A phenylalanine on a helix near the target's C-terminus sat among leucines and isoleucines, forming a greasy patch for a binder to cover. The target was a helix-turn-helix transcriptional regulator from Gammaproteobacteria, or possibly one domain of it, and the binder was a helical miniprotein of 72 residues.

Target sequence: MKTTYFAGIKIKGLRLENSLSLTKTAEILDITPSYLSLIENGKKQPSRKILAKAAKQFGVSIESFTESPQLLKDLEELTKDSDLSELITVFDTLIKNRS

Starting binder: LLEQLERLARRYGHYVFMIAFYNRILRRAAASGRPLSERQAGVLREYRRQEYEPDEETARELGLASADDLFN

All structures and shifts in binding described here were computed, and none was measured at the bench. A script chose the changes and applied them to the best design so far, called the template.

The phenylalanine was the target's F91, surrounded by side chains from the binder's second and third helices. The binder's first helix lay along target L78 and L94, while other parts reached the target's N-terminal region.

Trial 1 combined Y12F and T58D. In the first helix, Y12 touched target E67, Q70 and L71 and hydrogen-bonded to D74; in the third, T58 rested on target L22. Predicted binding stayed about the same. F12 kept Q70 and L71, and D58 found no steady partner. A new salt bridge from binder R11 to target D74 may have offset the missing hydroxyl.

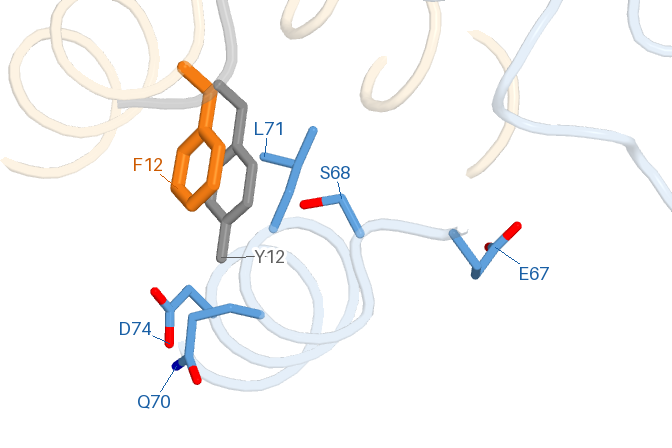
Y12F near target E67, Q70, L71 and D74, with the old side chain in gray, the new one in orange and target residues in blue. Dashes in these pictures mark polar contacts in a single prediction; the text counts only contacts that most of the models share.

Trial 2 made Y15H in the second helix, where the tyrosine lay against target G13 and L16. The modelled interaction was essentially unchanged. The histidine made no lasting contact, but the binder also shifted on the target, making the side chain's own contribution hard to read.

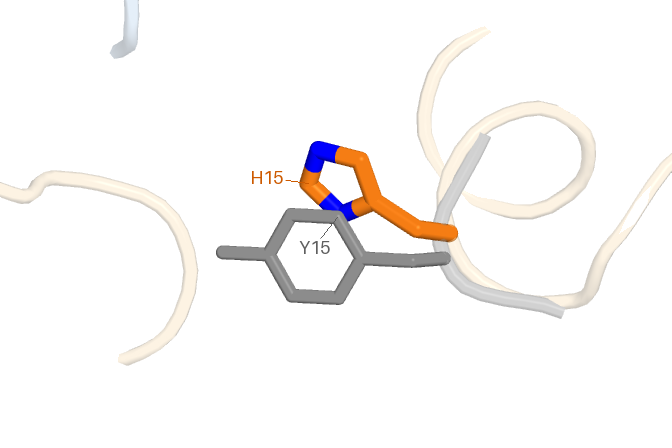
Y15H, with the old binder laid onto the new pose and no target residue close enough to draw.

Trial 3 tested T58D alone, replacing the threonine beside target L22. It made little difference to predicted binding. The aspartate formed a salt bridge with target R15, a gain perhaps cancelled by the cost of pulling charged groups away from water.

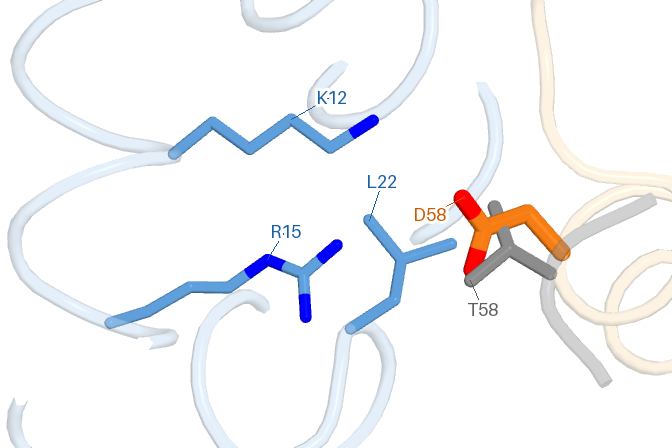
T58D with target K12, R15 and L22.

Trial 4 introduced H14R early in the second helix, where the histidine leaned on target R98. The modelled interaction got stronger, and this design became the template. The arginine stayed against R98 and hydrogen-bonded to the backbone of target L94, while binder Y15 gained contact with target I9. Either the longer reach or better seating of the helix could have helped.

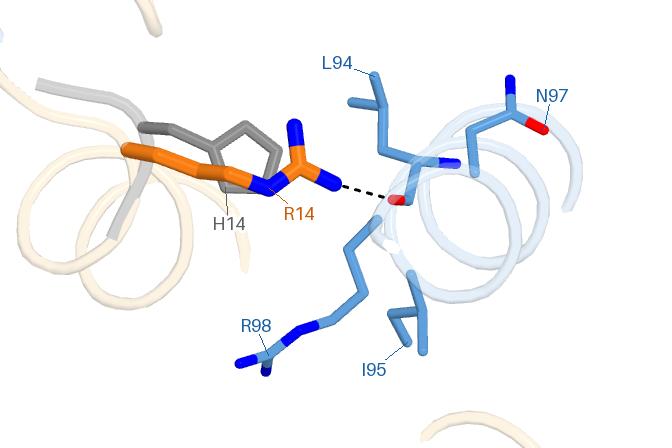
H14R with target L94, I95, N97 and R98.

Trial 5 repeated Y15H, now with the tyrosine spanning target I9, K12, G13 and L16. This time the change was predicted to weaken binding. The histidine touched G13, L16 and E17 but no longer I9 or K12. In this template, the larger ring apparently covered a stretch of helix that the smaller, more polar one could not.

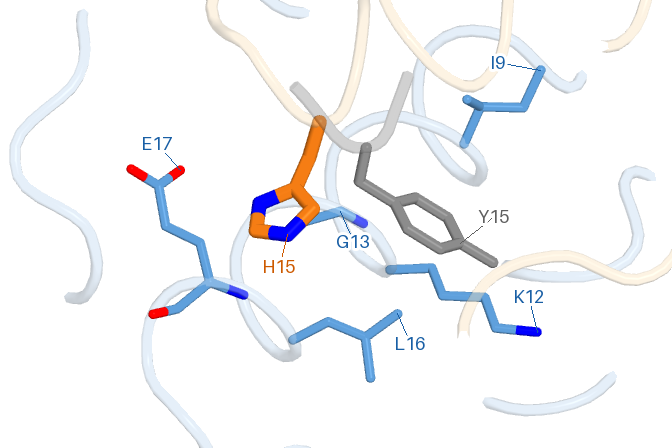
Y15H with target I9, K12, G13, L16 and E17.

Trial 6 paired I19K with T58D. I19, in the second helix, touched target F6 and I9, while T58 had no steady contact. Predicted binding strengthened, and both changes entered the template. K19 kept I9, and D58 met target L22 and formed a salt bridge with R15, despite the like charge of E40 nearby. The backbones of binder R14 and Y15 also gained hydrogen bonds to target E17. T58D alone had been neutral, but on an earlier template, so neither change could claim the credit.

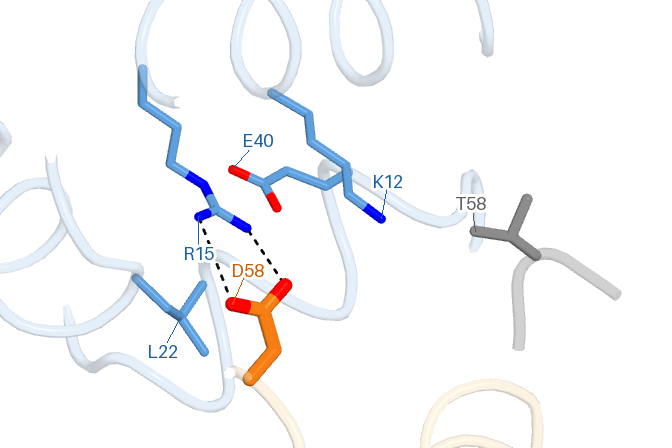
T58D with target K12, R15, L22 and E40, the old binder laid onto the new pose.

Trial 7 brought E6N and R24Q. E6, in the first helix, touched target L94 and hydrogen-bonded to N97; R24, in the second, lay along target L75 and E76 and hydrogen-bonded to T79. The modelled interaction held steady. N6 only grazed L94, but Q24 kept L75 and bonded to E76 and T79, suggesting that a neutral polar side chain could do the arginine's job.

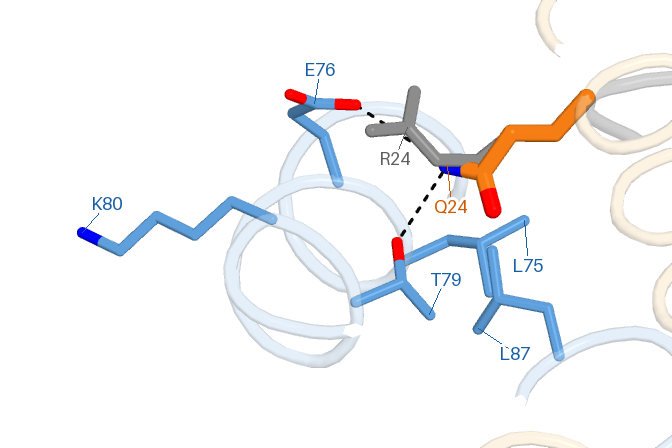
R24Q with target L75, E76 and T79.

Trial 8 changed neighbours in the third helix, E61D and L62D. E61 hydrogen-bonded to target T23 and the backbone of L22 and T23, and L62 nestled among target L22, P33 and S34. The modelled interaction got far weaker. Neither aspartate held a steady contact. Probably one was too short to reach, and the other put a charge against a largely nonpolar patch, though their shares of the loss were not separated.

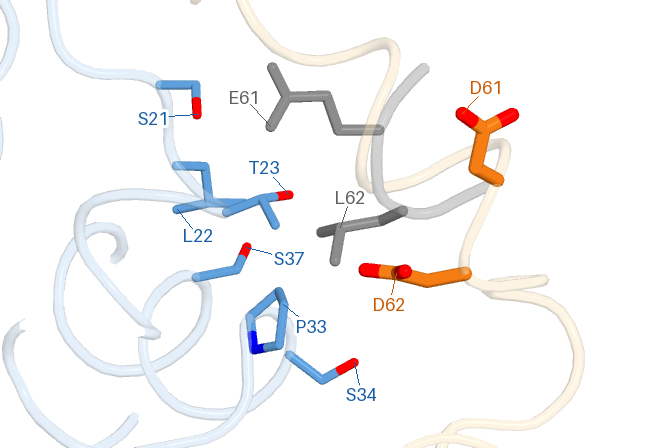
E61D and L62D with target L22, T23, P33 and S34.

Trial 9 tried R24F and V43I. R24 had its contacts with target L75, E76 and T79, and V43, in the third helix, touched target I88 and D92. The pair was predicted to weaken binding. Both new residues kept the same neighbours, but phenylalanine could not hydrogen-bond to T79. That may have mattered, as may the contacts lost farther away by binder Y12 and V16.

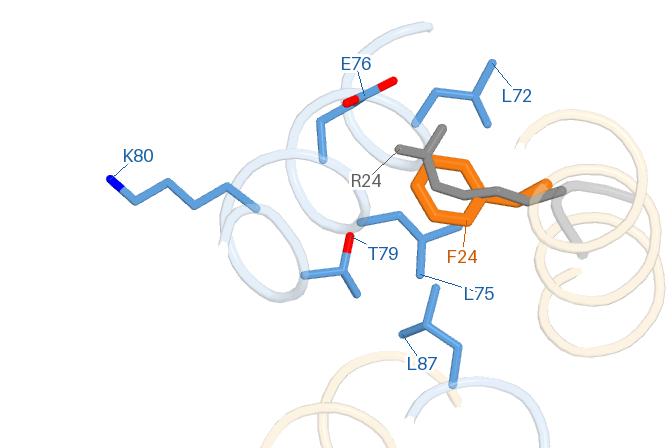
R24F with target L72, L75, E76 and T79.

Trial 10 made Q4R in the first helix, where the glutamine rested on target L78. Predicted binding hardly moved. The arginine touched the same leucine, and its charge apparently found no partner.

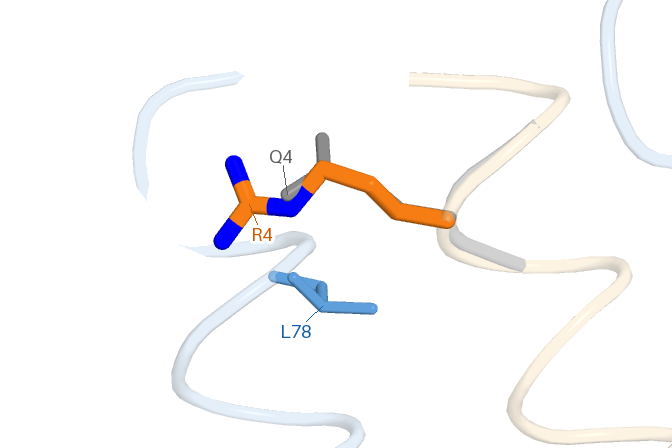
Q4R beside target L78.

Trial 11 combined R14K and Y15A. R14 bonded to the backbone of target L94, Y15 covered target I9, K12, G13 and L16, and both made backbone bonds to E17. Predicted binding weakened sharply. K14 simply lay against target R98, and A15 only brushed I9. Losing the ring was a plausible cause, given trial 5, although the lysine may have contributed.

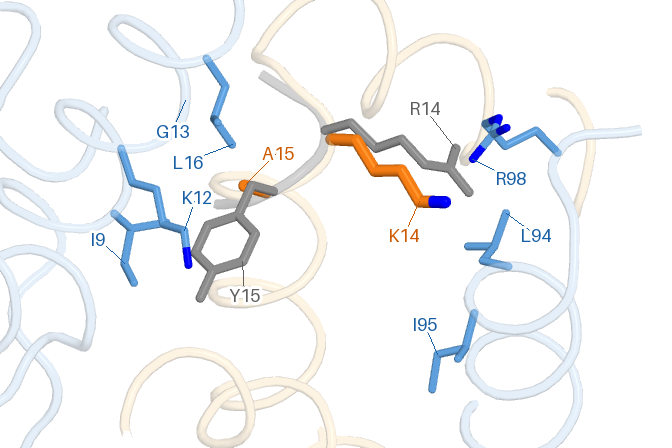
R14K and Y15A with target I9, K12, G13, L16, L94 and R98.

Trial 12 put R24L together with L62D, replacing the arginine by target L75, E76 and T79 and the leucine by L22, P33 and S34. The result was a weaker modelled interaction. L24 kept L75 and E76 without the bond to T79, and D62 again had no steady contact. Both losses echoed earlier trials, and either could have been responsible.

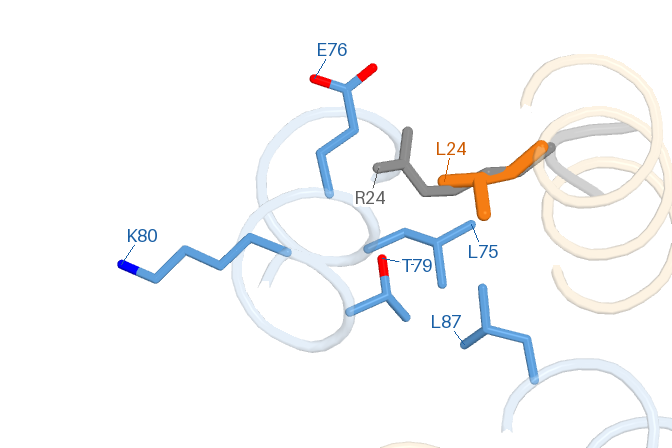
R24L with target L75, E76 and T79.

Trial 13 made R14V and Y22F in the second helix. R14 bonded to target E17 and L94 near the like charge of R98, and Y22 touched target F91. Predicted binding was about level. F22 stayed on F91, while V14 kept the backbone bond to E17 and touched R98. The bond to L94 thus seemed dispensable here, perhaps because removing the charge also eased repulsion.

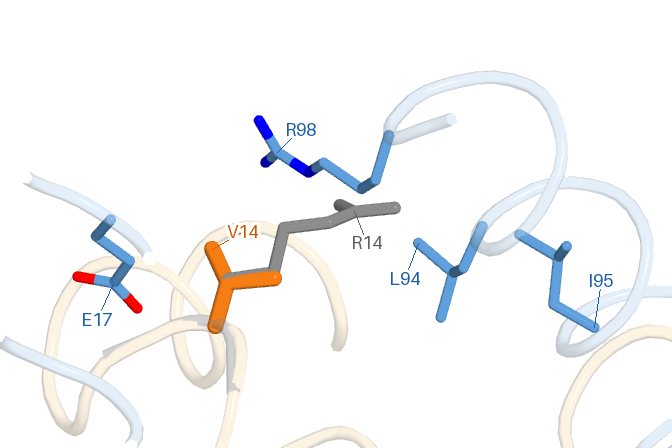
R14V with target E17, L94, I95 and R98.

Trial 14 paired R28Q with V43R. Late in the second helix, R28 hydrogen-bonded to the backbone of target T79 and S82, while V43 sat against target I88 and D92. The modelled interaction got weaker, even though R43 added a salt bridge to target D92 and a hydrogen bond to T89. Q28 kept S82 and touched L84 but lost T79, and binder M18 left target I95. Those losses may have outweighed the new polar contacts.

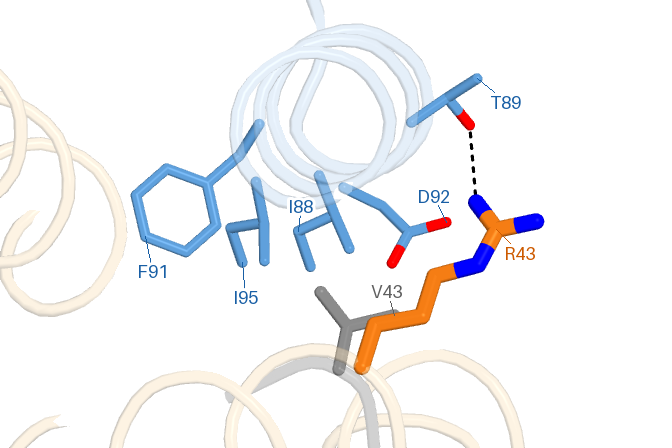
V43R with target I88, T89, F91 and D92.

Trial 15 tested L5K and L62N. L5, in the first helix, touched target L78 and V90, and L62 occupied its patch at target L22, P33 and S34. Together they were predicted to weaken binding. K5 kept its neighbours and added L94, but placed a charge among greasy side chains, while N62 merely skimmed target T23. Both sites plausibly preferred leucine.

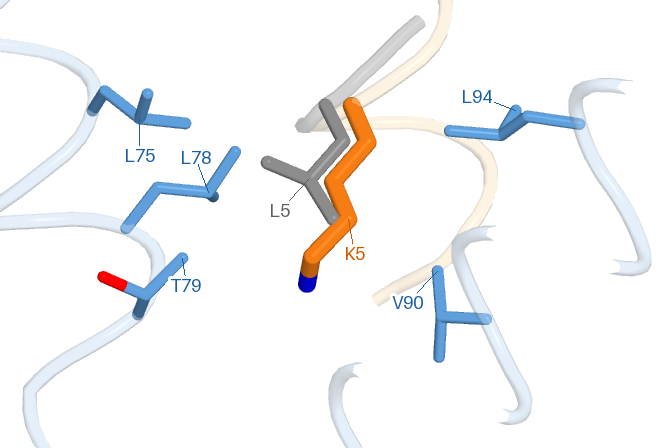
L5K with target L78, V90 and L94.

Trial 16 made Q50M and P54I in the third helix. Q50 scarcely reached target I95, and P54 touched target L16. The modelled interaction got stronger, and both changes joined the template. M50 settled against I95, and I54 kept L16. Methionine likely suited its nonpolar neighbour better, and removing a proline may have steadied the helix, but neither was tested alone.

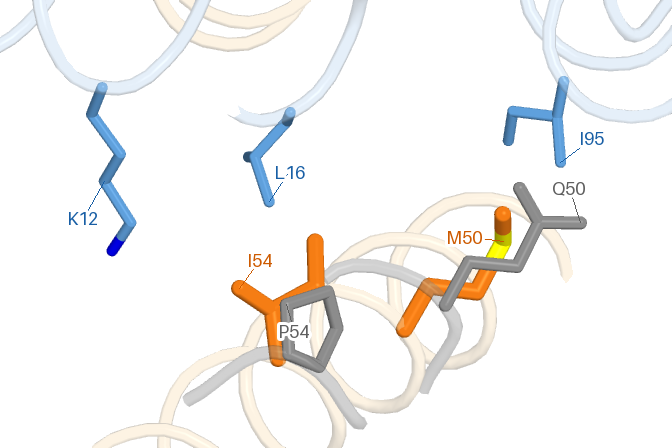
Q50M and P54I with target K12, L16 and I95.

Trial 17 combined Y12F and F71H. Y12 touched target E67, Q70 and L71 and bonded to D74; F71, in the fourth helix, touched target N41 and made a backbone bond to K43. No appreciable shift in binding was predicted. F12 lost D74 and H71 lost N41, but their other contacts survived, suggesting that the lost ones contributed little.

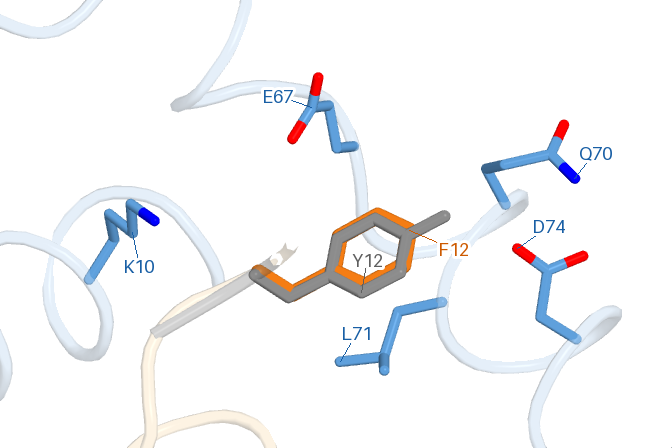
Y12F with target K10, E67, Q70, L71 and D74.

Trial 18 introduced L2S and S32N. L2, in the first helix, lay against target T93 and L94, and S32, in the second, just reached target L84. The modelled interaction remained much as before. S2 made only glancing contact with target V90, T93 and L94, as did N32 with L84. Both positions probably lay at a tolerant edge of the interface.

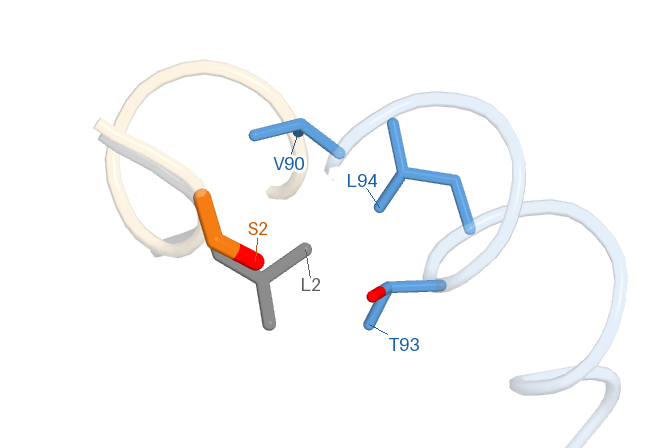
L2S with target V90, T93 and L94.

The best design overall came from trial 16 and carried H14R, I19K, Q50M, P54I and T58D. Its predicted binding was far stronger than the starting design's, and its interface was modelled with confidence.

Final binder: LLEQLERLARRYGRYVFMKAFYNRILRRAAASGRPLSERQAGVLREYRRMEYEIDEEDARELGLASADDLFN

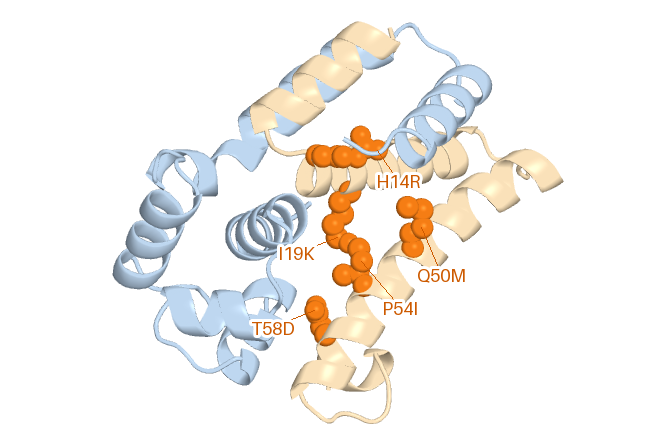
The whole final complex, with the target in pale blue, the binder in pale orange and side chains that differ from the start as orange spheres.

The predictions favored a binder that covered the nonpolar surface around target F91. Binder M18, F21, Y22, I25, L44 and Y47 surrounded that ring, though most were never varied, and M50 extended the cover at target I95. On the target's N-terminal side, they favored a large aromatic residue at binder position 15, a long acidic one at 61 and leucine at 62. K19, I54 and D58 also belonged to the best design, the aspartate pairing with target R15, though all were adopted in paired changes.

Near target T79, the models appeared to prefer hydrogen-bonding side chains: arginine or glutamine at binder position 24, and arginine at 28. Arginine improved on histidine at 14, although valine was later tolerated, and positions 2, 4, 6, 32 and 71 accepted the changes tried, as did 12 with its ring retained. The predictions argued against shrinking binder Y15 and, on the evidence of paired changes, against shortening E61, making L5 or L62 polar, making position 24 purely hydrophobic, or enlarging V43.